A tyrosine projected from a helix of the target, a bacterial rhodanese domain-containing protein, beside an exposed strand. Every structure here was computed, and every outcome was predicted from those models rather than measured.

Target: MKKLFAIALSVLLLAGCASTPKECPPCATPDASEPTTAAPAPLPEPRDTTKTYKPSKDAADEACTAEVWATGCSSINVDNLTEYLGRDDVLYIDLRDYNDYAKKHLRNFEVIPYFALIFDEAAGTEGKPQLYGGTLDAPVATYEESAALLEAMFPKDKTIFLMCQSGGRVAQMMKLMNSLGYDMSKVYNVGGMGQFTDSKFAPYTTDNAEIVLEATYSFEGLTPATK

Starting binder: KKRKKRYKLTITISSDIDDKGRRRFRFVVVVTDDDDDDDDDDPDLLAVVILDFYYDDDGNPTFRSFEVEGNGDDDEEIIAFLFRLLRIRR

The binder had 90 residues, so all higher numbers belong to the target. Its first strand paired with target V212 to E220, its I11 and L85 met the tyrosine, Y98, and its F25 and F27 lay against the target helix bearing L149.

The first mutant was K4→Y + I13→E + Y55→I. K4 had grazed target E210 and V212, I13 had packed against L117, L149 and F219, and Y55 had hydrogen-bonded to the A152 backbone. Introduced into the starting design, the substitutions produced a predicted loss in binding. Y4 gained packing, but E13 lost L117 and L149, and I55 lost the hydrogen bond. A carboxylate among hydrophobic side chains was a plausible cost.

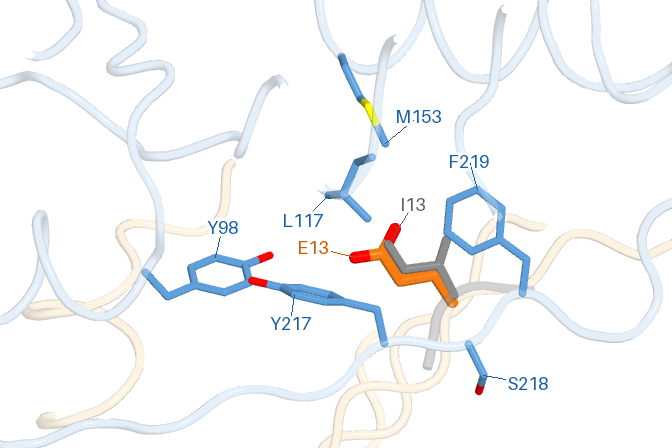
I13→E near target L117 and F219, with the old side chain gray, the new orange and target residues blue. Here and below, any dashes link polar atoms that lie close in one sampled model; only those that persist from model to model count as bonds in the text.

F81→L + L85→M altered the binder's helix, where F81 had touched target A102, I211 and L213, and L85 only Y98. In the model, the pair rendered the binder stickier, and this became the working design. L81 settled against Y101 and A102, while M85 reached Y98, Y101, V111 and L213 and formed a backbone hydrogen bond with V111. Flexible methionine may have fitted this hydrophobic patch better, though neither substitution was tested alone.

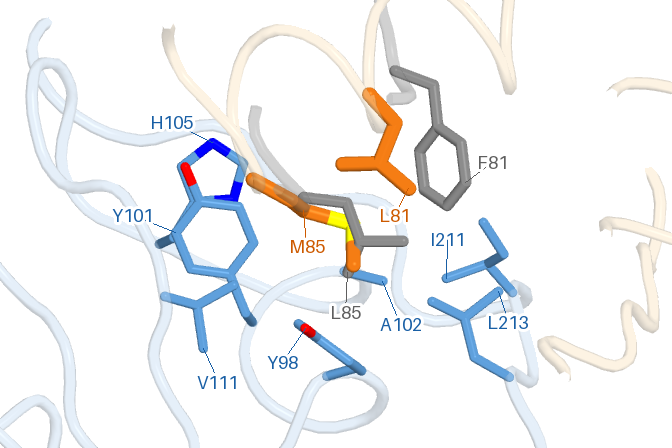
F81→L + L85→M among target Y98, Y101, A102, V111 and L213.

Next came Y7→F + T10→D. Y7 had rested on target I211 and L213, and T10 had brushed T216. Once changed, the binder was expected to grip about as tightly as the working design, which was kept. F7 held the same contacts, suggesting a dispensable hydroxyl, and D10 hydrogen-bonded to T216.

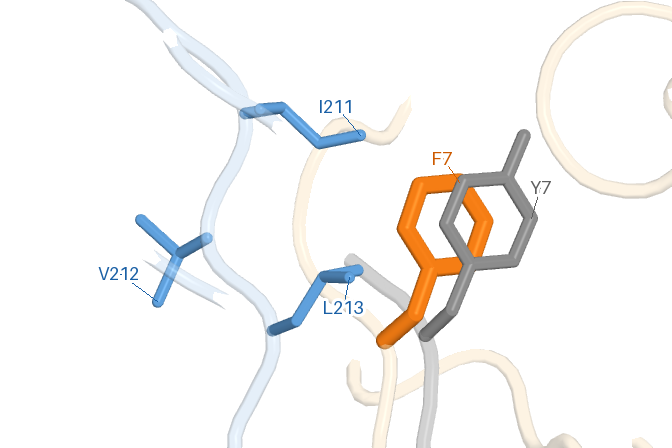
Y7→F beside target I211, V212 and L213.

In L9→Q + V48→T + R90→L, only L9 had made steady contact, packing against target Y98, L213 and A215. According to the prediction, the mutant was worse at holding the target. Q9 kept the strand pairing but lost L213, and binder Y7 and I11 also lost packing. A polar amide probably suited this hydrophobic spot poorly.

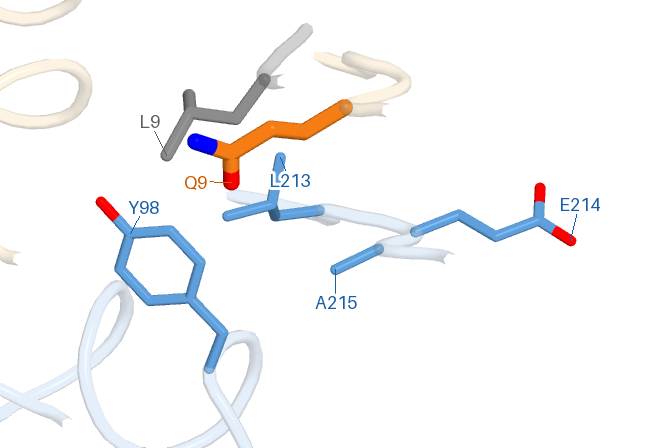
L9→Q beside target Y98, L213 and A215.

L9→Y + G70→L replaced the same leucine and a glycine that had skimmed target A6. Together they produced a computed loss in binding. Y9 retained leucine's partners, but binder Y7 and M85 both came off L213, so the larger ring may have crowded its neighbors.

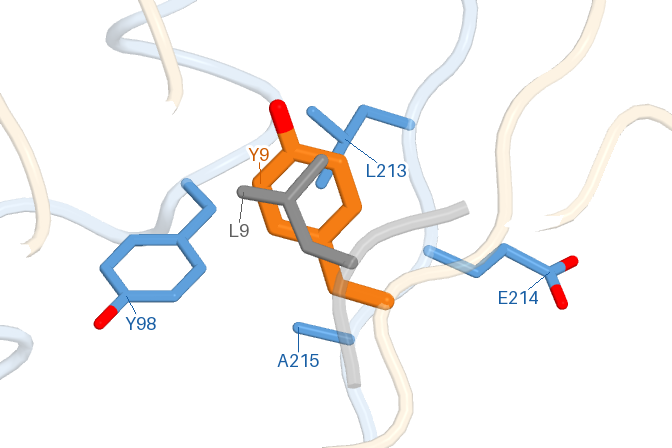
L9→Y beside target Y98, L213 and A215.

I13→L + F27→L + R87→Y followed. I13 had contacted target L117, L149 and F219, F27 had covered L149 and M153, and R87 had just reached E110. The modelled binder was no more or less sticky, and the working design stood. L13 traded L117 for M153, while L27 and Y87 made no steady contact. New packing by binder R84 and I88 may have compensated.

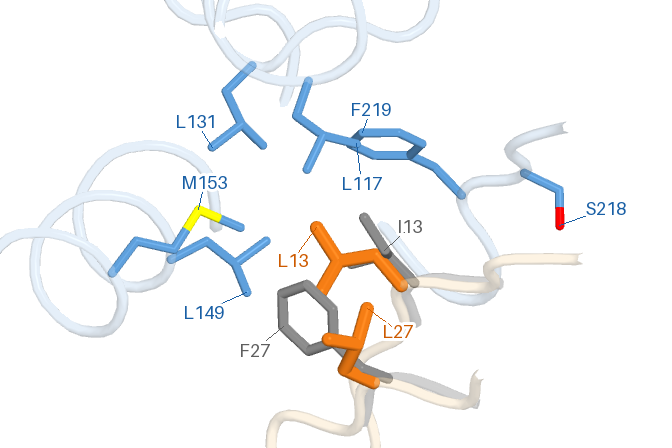
I13→L + F27→L near target L117, L149, M153 and F219.

L9→Q + I11→M + D44→N changed two residues lying on target Y98 and an aspartate salt-bridged to target K3. With these made, the binder was predicted to grip more loosely. M11 kept isoleucine's contacts, Q9 again lost L213, and N44 lost the bridge. Polarity at position 9 was again suspect, though the missing charge pair could have contributed.

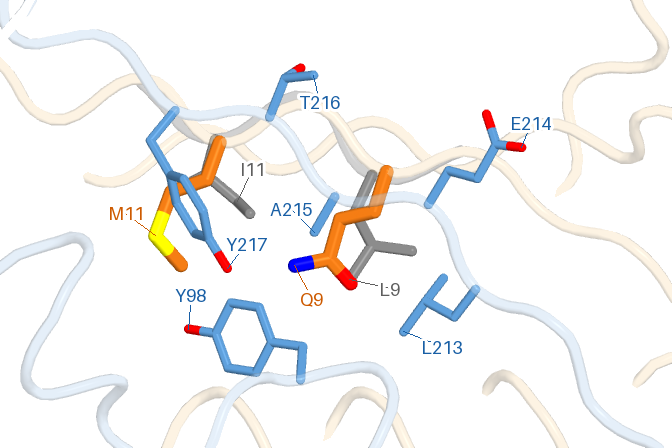
L9→Q + I11→M near target Y98, L213, A215 and Y217.

L9→R + M85→F replaced two residues that shared target Y98 and L213. The prediction made this mutant far worse at holding the target. R9 kept leucine's partners, but F85 touched only V111, and binder L81 left Y101 and A102. A charge in hydrophobic surroundings and a rigid ring unsettling the helix were both plausible causes.

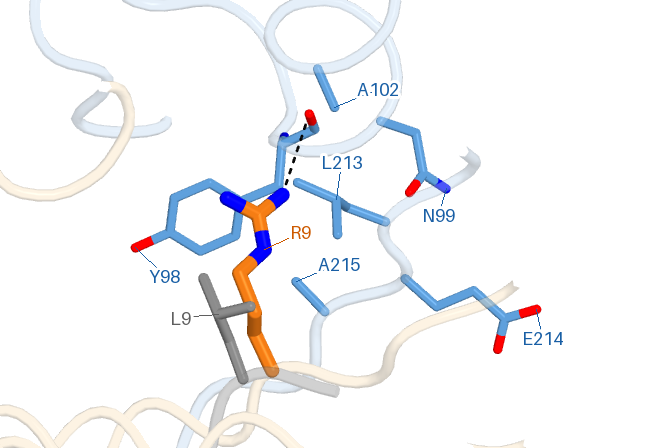
L9→R near target Y98, A102, L213 and A215.

In P61→V + F63→R + L86→F, P61 had rested on target A152, F63 had lacked a steady partner, and L86 had grazed Y98. The trio produced a predicted gain in binding and became the working design. V61 stayed on A152, R63 remained out of contact, and F86 packed against Y98. Aromatic packing was a likely contributor, but the pose also shifted, bringing binder R84 against H105, and no substitution was isolated.

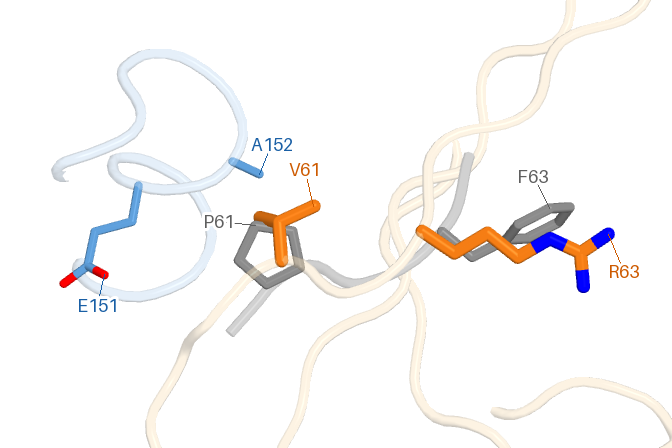
P61→V + F63→R with target E151 and A152.

R6→K + K8→R swapped basic residues that had leaned on target V212 and brushed E214, respectively. The model showed no change in stickiness, and the swap was dropped. K6 stayed on V212 and R8 formed a salt bridge with E214, perhaps offset by binder L9 slipping off Y98.

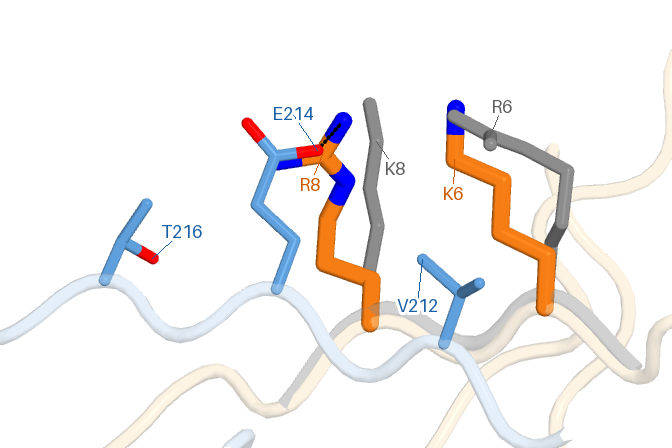
R6→K + K8→R along target V212, E214 and T216.

Before I11→L + E77→P, I11 had packed against target Y98 and Y217, and E77 had hydrogen-bonded to N208. The mutant was expected to grip about as tightly as the working design, which stayed. L11 preserved the packing, as seemed reasonable for an isomer, while P77 exchanged the hydrogen bond for contact with I211.

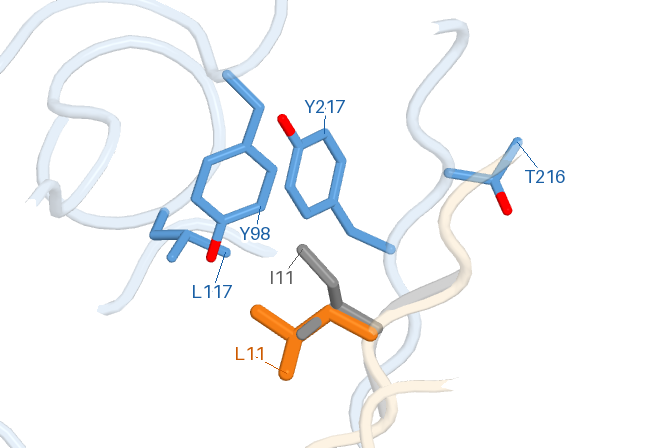
I11→L beside target Y98 and Y217.

K5→R + Y7→F + T12→V altered two residues touching target I211 and a threonine hydrogen-bonded to S218. By prediction, the binder held no better or worse, and the mutant was set aside. R5 left I211 but added a backbone bond to E210, F7 matched tyrosine, and V12 kept only its E220 packing. These small changes may have cancelled.

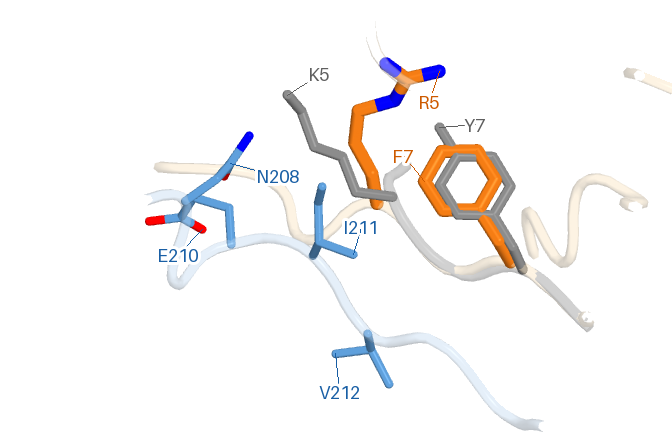
K5→R + Y7→F near target E210, I211 and V212.

K5→E + I13→V revisited the lysine on target I211 and the isoleucine on L117, L149 and F219. It produced no net change in computed binding and was not retained. E5 kept its contacts despite the reversed charge, and V13 lost only L117. A smaller hydrophobic side chain apparently sufficed.

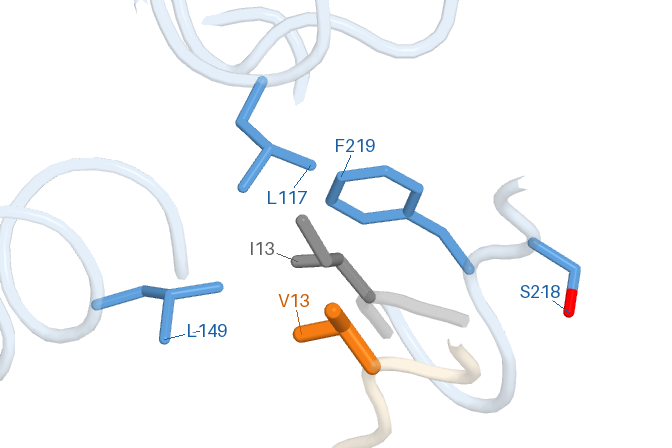
I13→V near target L117, L149 and F219.

In Y7→F + R87→G, Y7 had touched target I211, while R87 by now lay against L91 and salt-bridged to E110. The modelled mutant was just as sticky as the working design, which remained. F7 kept only its backbone bonds, and G87 scarcely reached E110. The bridge may have been worth little, or new contacts by binder Y55 and M85 made up for it.

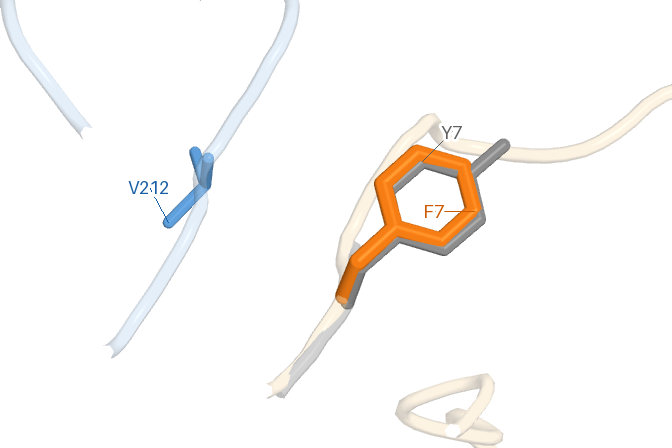
Y7→F beside target V212.

R6→F + E77→I replaced the arginine on target V212 and the glutamate bonded to N208. The predicted grip was about as tight as before, and neither substitution was adopted. F6 still lay on V212, and I77 only skimmed I211, suggesting again that the N208 bond was dispensable.

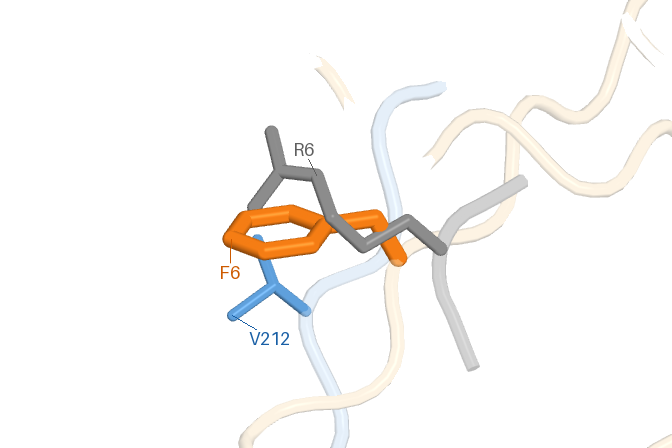
R6→F beside target V212.

In T10→N + F53→Y + N71→D, T10 had brushed target T216, F53 had rested on A152, and N71 had made no lasting contact. According to the prediction, the mutant held no better or worse, so it was not carried forward. N10 hydrogen-bonded to T216, Y53 stayed on A152, and D71 remained free. As with D10, the new bond may merely have replaced one to water.

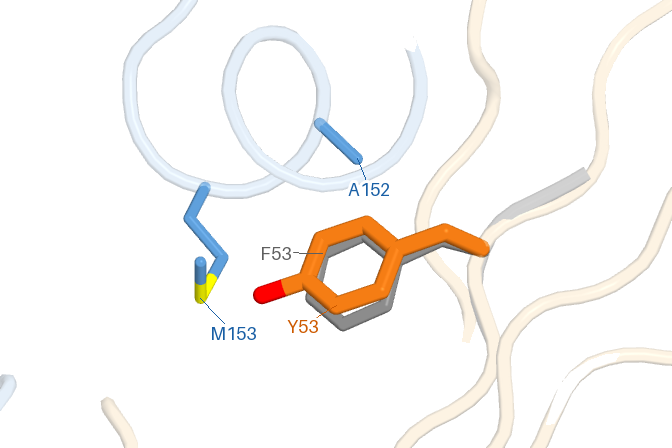
F53→Y near target A152 and M153.

The best design overall carried P61→V + F63→R + F81→L + L85→M + L86→F. It was predicted to bind far better than the start, with a confidently modelled interface.

Final binder: KKRKKRYKLTITISSDIDDKGRRRFRFVVVVTDDDDDDDDDDPDLLAVVILDFYYDDDGNVTRRSFEVEGNGDDDEEIIALLFRMFRIRR

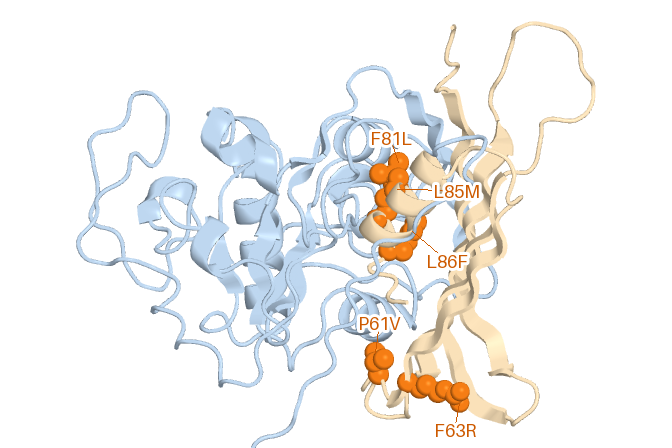
The final complex, with the target pale blue, the binder pale orange and side chains that differ from the start as orange spheres.

The predictions favored a binder strand paired with target V212 to E220 and carrying aliphatic side chains at 9, 11 and 13. Leucine was preferred at 9, while 11 tolerated leucine and 13 tolerated leucine or valine. They also favored a hydrophobic helix face, with binder L81 on target Y101 and A102, flexible M85 reaching Y98, V111 and L213, and aromatic F86 on Y98. Extra hydrogen bonds or a salt bridge from positions 8 and 10 brought no evident gain. Although substitutions always came in groups, the predictions argued against polar, charged or bulky residues at 9, an acid at 13 and a rigid ring at 85.